User: The target is a putative transcriptional regulator from Hyella patelloides.

Target sequence: MTRKFMNKRKELGLTQRQVAEAVGVTVQTVSNWETGLYNPKLTLEQVDKLCQVLQSDIKEVKEMFVS

Starting nanobody, numbered sequentially along the chain: QVQLVESGGGLVQAGGSLRLSCAASGRTSSINAMGWFRQAQGKEREFVATIPFGIGLAYYTNSVKGRFTISRDDATNTVYLQMNSLKPEDTAIYYCAASVSKRPYGLTKAEKYDYWGQGTQVTVSS

The predicted pose of the binder on its target:
Amino acid sequence: MTRKFMNKRKELGLTQRQVAEAVGVTVQTVSNWETGLYNPKLTLEQVDKLCQVLQSDIKEVKEMFVS
Amino acid sequence: QVQLVESGGGLVQAGGSLRLSCAASGRTSSINAMGWFRQAQGKEREFVATIPFGIGLAYYTNSVKGRFTISRDDATNTVYLQMNSLKPEDTAIYYCAASVSKRPYGLTKAEKYDYWGQGTQVTVSS
């Protein structure tokens, strides 16, 4: 089962580490987002960074984590 | 206003390499991202690579990943596209583009770019 977030990360050619460093979270946190075990719980600044690294607006990013 | 000048295009055999340069001039402090698009004869312009200046991460279209590298010279407002392992299907006019948008997403889409260069021809022979 592949979460939309993982597909977008791979489409953009990004590693989990690149996403983690851009947002200010651990690589394990990004891994947990991709497995579906954990949804993001981020500050507004971190959400802004997540949108930047994923080249997507907030509506699109929200849809990447809908189960 | 920003002006972009591409250079480094040419004719190269398949498997060869080229390095494209794009020099920005004018109000360059307003630039928040630069990228490369290409247009093959008879096709629509397509995204190749981009580098947003804020986070510094590069993004590539799938067909060039592992072969092309976009980079930025922080001191000179110049962006490069190192193209390795070139294939005939890479033949196209390559355009440099710059965005002054403070909204750092959607940069794989041509409409997100405000300024464009004149293009440089890259021809890859078999």
């Amino acid at each position: 089962m592949t979460r939309k977030f993982m597909n977008k990360r791979k489409e953009l050619g990004l590693t989990q580490r690149q996403v983690a460093e851009a947002v200010g979270v651990t690589v394990q946190t990004v891994s947990n987002w991709e497995t579906g075990l954990y949804n993001p719980k981020l500050t507004l600044e971190q959400v802004d960074k997540l949108c930047q690294v994923l080249q997507s607006d907030i509506k699109e990013v929200k849809e990447m984590f809908v189960s | 206003q920003v002006q972009l000048v591409e250079s480094g295009g040419g004719l190269v055999q398949a498997g060869g390499s080229l390095r494209l340069s794009c020099a920005a001039s004018g109000r360059t402090s307003s630039i928040n991202a630069m990228g490369w698009f290409r247009q093959a004869q008879g096709k629509e312009r397509e995204f190749v690579a981009t580098i947003p200046f804020g986070i510094g991460l590069a993004y590539y279209t799938n067909s060039v990943k592992g072969r092309f590298t976009i980079s930025r010279d922080d001191a000179t407002n110049t962006v490069y596209l190192q193209m390795n392992s070139l294939k005939p299907e890479d033949t196209a006019i390559y355009y440099c583009a710059a965005s002054v948008s403070k909204r750092p997403y959607g940069l794989t889409k041509a409409e997100k770019y405000d300024y464009w260069g004149q293009g440089t021809q890259v021809t890859v022979s078999s």

Every structure and binding outcome here comes from computation, not from measurement.

What happens with Y59T in CDR2 and G106D in CDR3? The starting nanobody has no reliable pose, so neither old residue has known contacts.

Advisor: This design ranks worse, and the start remains the working design. Trading an aromatic ring for a small polar group while adding a negative charge leaves the pose uncertain, so contacts cannot explain the result.

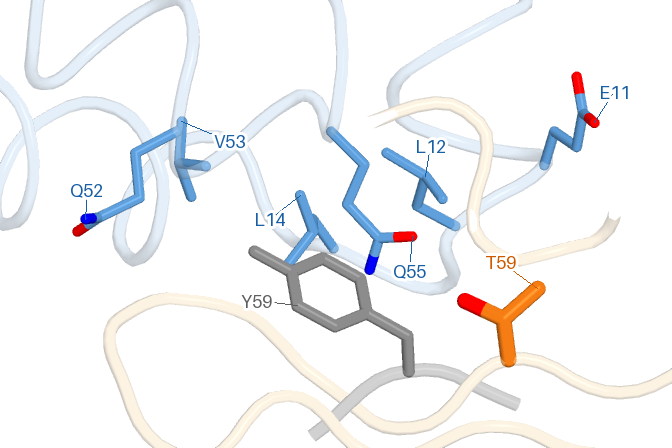
Y59T near target L12, L14, V53 and Q55, with the old side chain gray, the new one orange and target residues blue. Here and below, any dashes link polar atoms that lie close in one sampled model; the discussion ignores those that don't recur across predictions.

User: What about Y59R and G106Y at those same positions?

Advisor: The pair is predicted to diminish binding and is dropped. With no dependable pose again, the effects of the charged arginine and the bulky tyrosine cannot be separated.

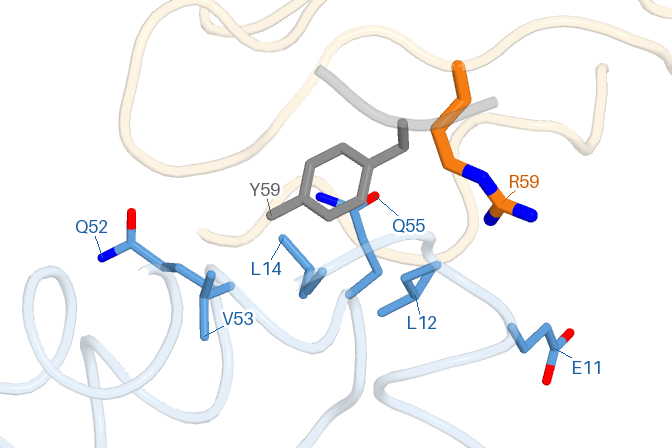
Y59R, with target L12, L14, V53 and Q55.

User: Next is L57H in CDR2, where the leucine also has no established partners.

Advisor: It ranks worse, so leucine stays. Histidine is more polar, but without a settled pose there is no structural explanation.

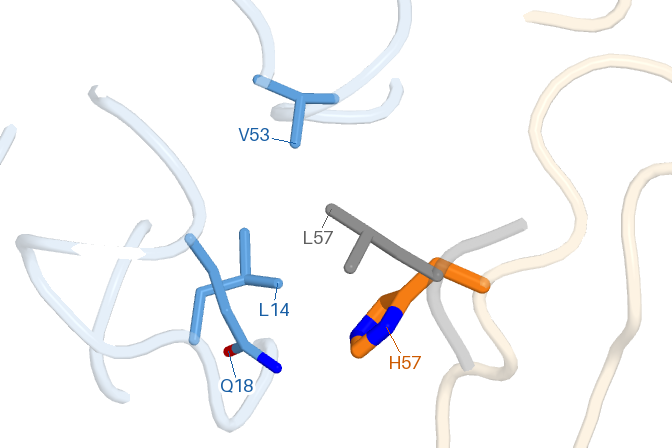
L57H, with target L14, Q18 and V53.

User: How does G54S in CDR2 do together with Y105V in CDR3? Neither old residue can be placed against the target.

Advisor: The combination is predicted to boost binding and becomes the working design. A credible pose emerges, in which S54 hydrogen-bonds to target Q52 and V105 rests against target Q52, Q55 and S56. A compact valine may fit where tyrosine cannot, though neither mutation can take the credit alone.

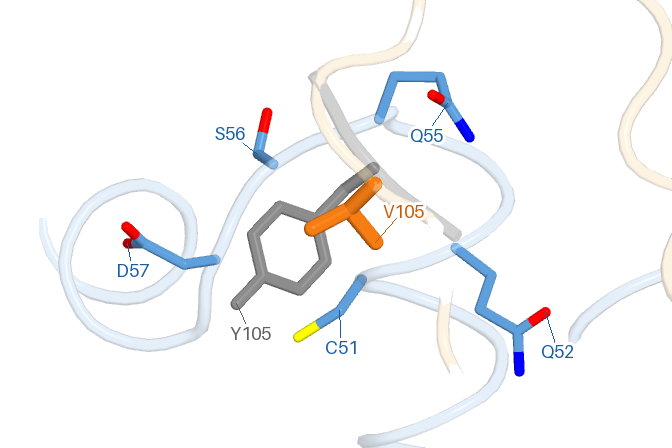
Y105V, with target C51, Q52, Q55 and S56.

User: Now P104E and L107Y, both in CDR3. Each old residue hydrogen-bonds through its backbone to target Q55, and L107 also packs against it.

Advisor: The ranking is about level, and neither is kept. The old contacts survive, E104 adds packing and a hydrogen bond with target Q52, and binder Y59 and V105 gain contact with target V53 and C51, respectively. However, binder R103 loses its salt bridge to target D48, and binder G106 loses its bond to the backbone of target Q55. Gains and losses may cancel.

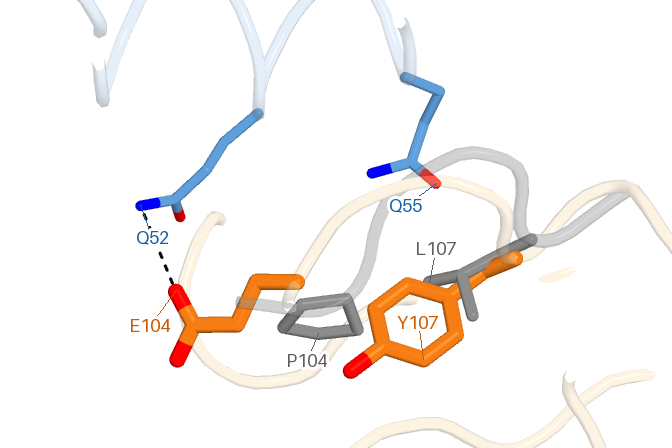
P104E and L107Y, with target Q52 and Q55.

User: In this pose, Y59 lies against target L12, L14 and Q55 and hydrogen-bonds to the backbone of target V53. What does Y59F do?

Advisor: Predicted binding is essentially unchanged, so tyrosine stays. F59 loses the hydrogen bond but keeps the packing and extends it to V53. Binder I55 and L57 also reach V53, and the backbone of binder S54 bonds to target K49. The hydroxyl seems dispensable, perhaps because the added contacts make up for it.

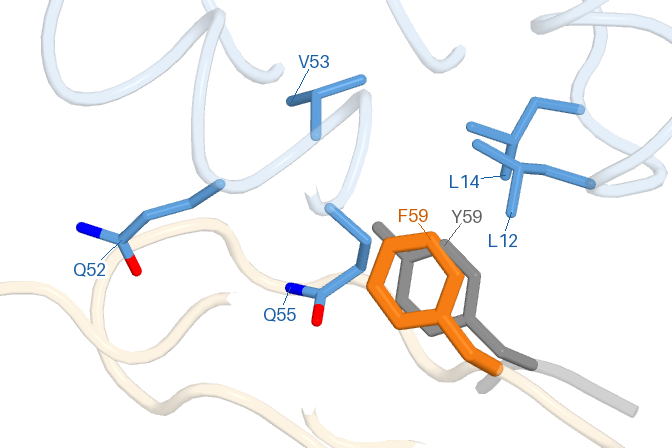
Y59F, with target L12, L14, V53 and Q55.

User: S54 hydrogen-bonds to target Q52. How does S54T compare?

Advisor: It ranks about the same and is not carried forward. Threonine makes the same bond, and its extra methyl group finds no new partner.

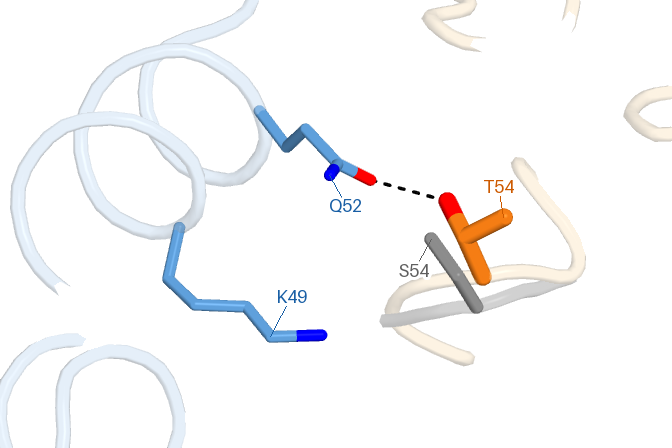
S54T, with target K49 and Q52.

User: And Y59I, replacing the tyrosine that touches target L12, L14, Q55 and the V53 backbone?

Advisor: Isoleucine is predicted to diminish binding, so the working design stands. The pose becomes unreliable. Since phenylalanine is tolerated, hydrophobicity alone appears insufficient, and a shorter, branched side chain may fail to cover the surface as a flat ring does.

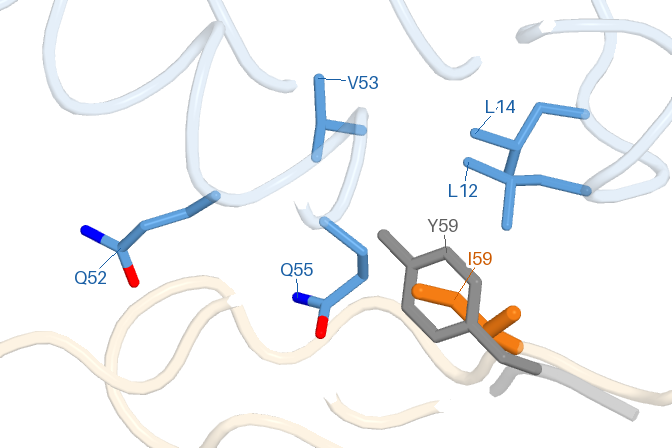
Y59I, with target L12, L14, V53 and Q55.

User: What if that tyrosine, beside target L12, L14, V53 and Q55, undergoes Y59W?

Advisor: This ranks worse and is set aside. No trustworthy pose remains to show why, but tryptophan's double ring may be too large. Among the residues tried, only those with a single six-membered ring hold up here.

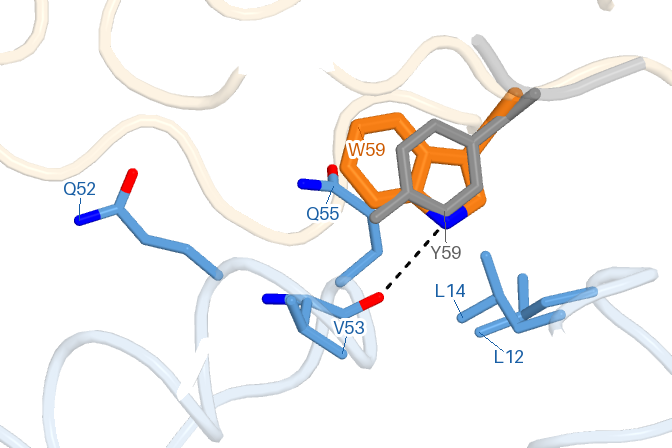
Y59W, with target L12, L14, V53 and Q55.

User: What does S54D do in place of the serine bonded to target Q52?

Advisor: There is little change in rank, and serine is retained. D54 forms a salt bridge with target K49 instead, while binder Y59 gains packing on target V53. Exchanging one polar partner for another may yield little, especially as charged groups must shed water to pair.

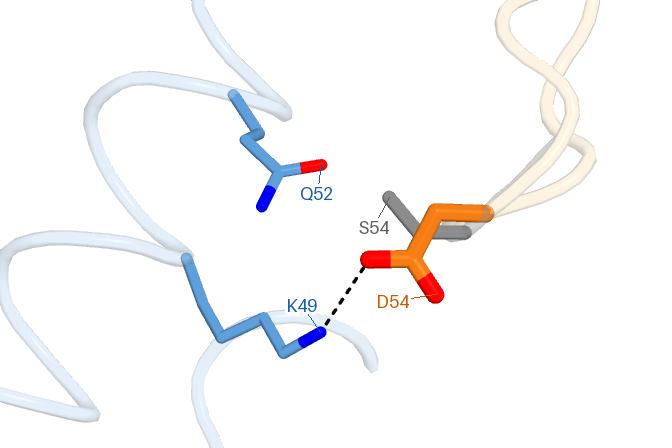
S54D, with target K49 and Q52.

User: T108 in CDR3 has no consistent contact with the target. What about T108F?

Advisor: It is predicted to boost binding by a large margin and joins the working design. F108 packs against target L12 and Q55, which binder Y59 also touches. Binder I55 gains contact with target A22 and V53, binder S54 switches its hydrogen bond from target Q52 to K49, and binder G106 loses its bond to the backbone of target Q55. The ring probably buries more nonpolar surface around L12 and may help seat CDR2.

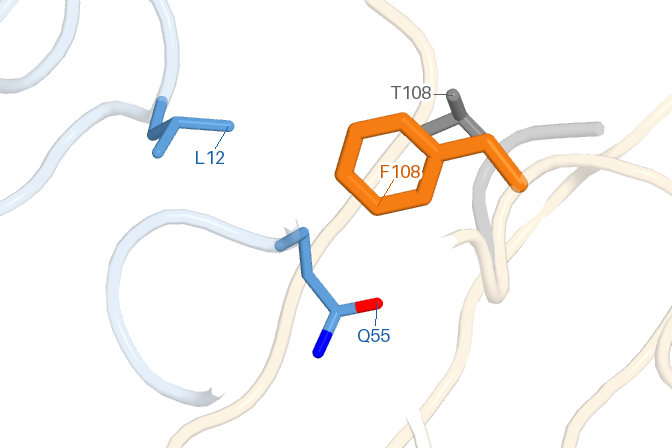
T108F, with target L12 and Q55.

User: Binder I55, in CDR2, now sits against target A22, Q52 and V53. How does I55Y fare?

Advisor: The design ranks worse, so isoleucine remains. Y55 still touches Q52 and V53 and adds a hydrogen bond to the Q52 backbone, but it leaves A22. Elsewhere, the binder loses the S54 bond to target K49, P104 packing on target Q52 and V105 packing on target C51. The larger ring likely fits these helical residues poorly and shifts both binder loops.

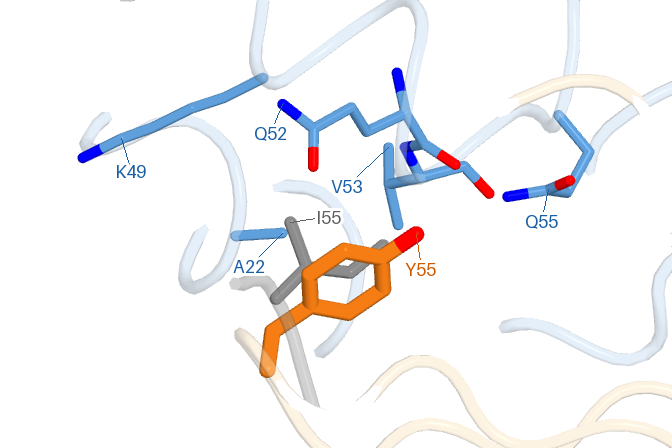
I55Y, with target A22, Q52 and V53.

User: The backbone of G106 hydrogen-bonds to target Q55. What follows from G106H?

Advisor: Histidine ranks better and enters the working design. The backbone bond persists, and the new side chain hydrogen-bonds to target E60, although binder F108 loses contact with target Q55. Histidine can donate a hydrogen bond to a carboxylate that glycine has no side chain to reach, which plausibly explains the gain.

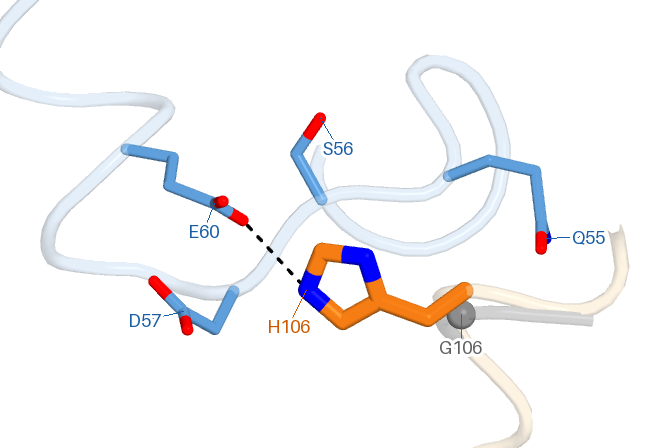
G106H, with target Q55, S56 and E60.

User: How does L57H do in this background, where L57 contacts target L14, Q18 and V53?

Advisor: As in the starting nanobody, it is predicted to diminish binding and is discarded. H57 touches only L14, losing Q18 and V53. A flat, polar ring seems less suited than leucine to this largely nonpolar patch.

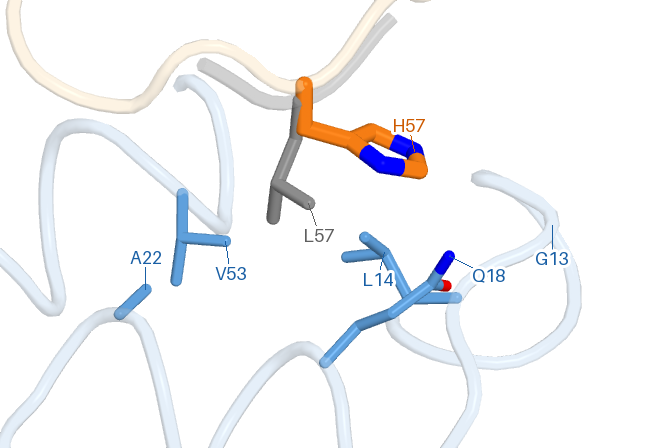
L57H, with target L14, Q18 and V53.

User: S54 currently hydrogen-bonds to target K49. What about S54A?

Advisor: Predicted binding holds roughly steady, and the working design keeps serine. Alanine only grazes target K49 and Q52. Together with the threonine and aspartate results, this suggests that the particular polar contact at this position matters little.

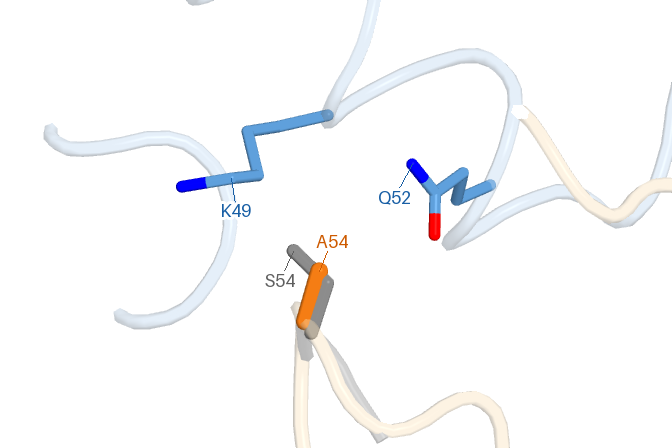
S54A, with target K49 and Q52.

User: H106 bonds to target E60 through its side chain and to target Q55 through its backbone. What does H106A do?

Advisor: Alanine ranks worse, so histidine stays. A106 keeps the Q55 bond and adds a link to the Q55 backbone, but the E60 bond disappears. Binder R103 and F108 also lose packing on target D48 and L12, respectively. Both glycine and alanine trail histidine, which supports a role for its reach to E60.

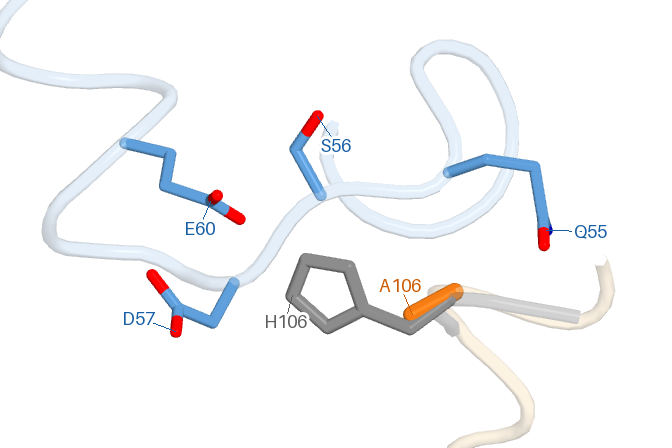
H106A, with target Q55, S56 and E60.

User: V105 packs against target C51, Q52, Q55 and S56. What is the effect of V105Q?

Advisor: It is predicted to diminish binding sharply, and valine is kept. Q105 hydrogen-bonds to the S56 backbone but gives up valine's packing. Binder H106 gains contact with target S56, binder S54 swaps target K49 for Q52, and binder I55 loses target A22. A long polar side chain apparently cannot replace a compact nonpolar one nestled where the target's helix meets its loop.

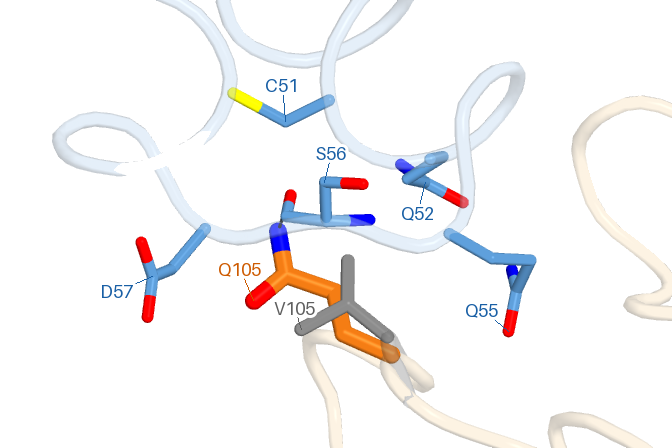
V105Q, with target C51, Q52, Q55 and S56.

User: Which design is best overall, and what does this target want from a binder?

Advisor: The best carries G54S, Y105V, G106H and T108F. It ranks far better than the start and has a confidently modelled interface.

Final sequence: QVQLVESGGGLVQAGGSLRLSCAASGRTSSINAMGWFRQAQGKEREFVATIPFSIGLAYYTNSVKGRFTISRDDATNTVYLQMNSLKPEDTAIYYCAASVSKRPVHLFKAEKYDYWGQGTQVTVSS

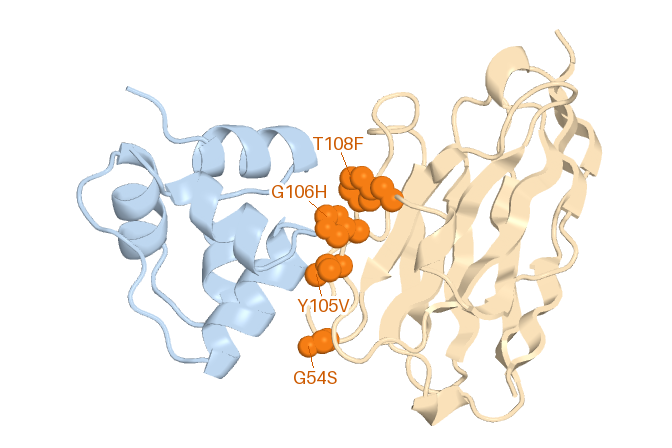
The final complex, with the target pale blue, the binder pale orange and side chains that differ from the start as orange spheres.

The predictions favor well-fitted nonpolar side chains over the target patch formed by L12, L14, A22 and V53. On the binder, that means isoleucine at 55, leucine at 57, tyrosine or phenylalanine at 59, and phenylalanine at 108. They also favor a compact valine at binder position 105, against target C51, Q52, Q55 and S56.

Polar contacts surround this packing. The backbones of binder P104, H106 and L107 bond to target Q55, and histidine is the preferred residue tried at 106, where it reaches target E60. Binder R103 pairs with target D48, and framework K65 bonds to the backbone of target E11, though neither is tested by mutation. Binder position 54 tolerates serine, threonine, aspartate or alanine.

The predictions disfavor a bulky tyrosine at binder position 55, histidine at 57, isoleucine or tryptophan at 59, glutamine at 105, and very small residues at 106. Above all, they argue against gaining a hydrogen bond at the cost of close packing.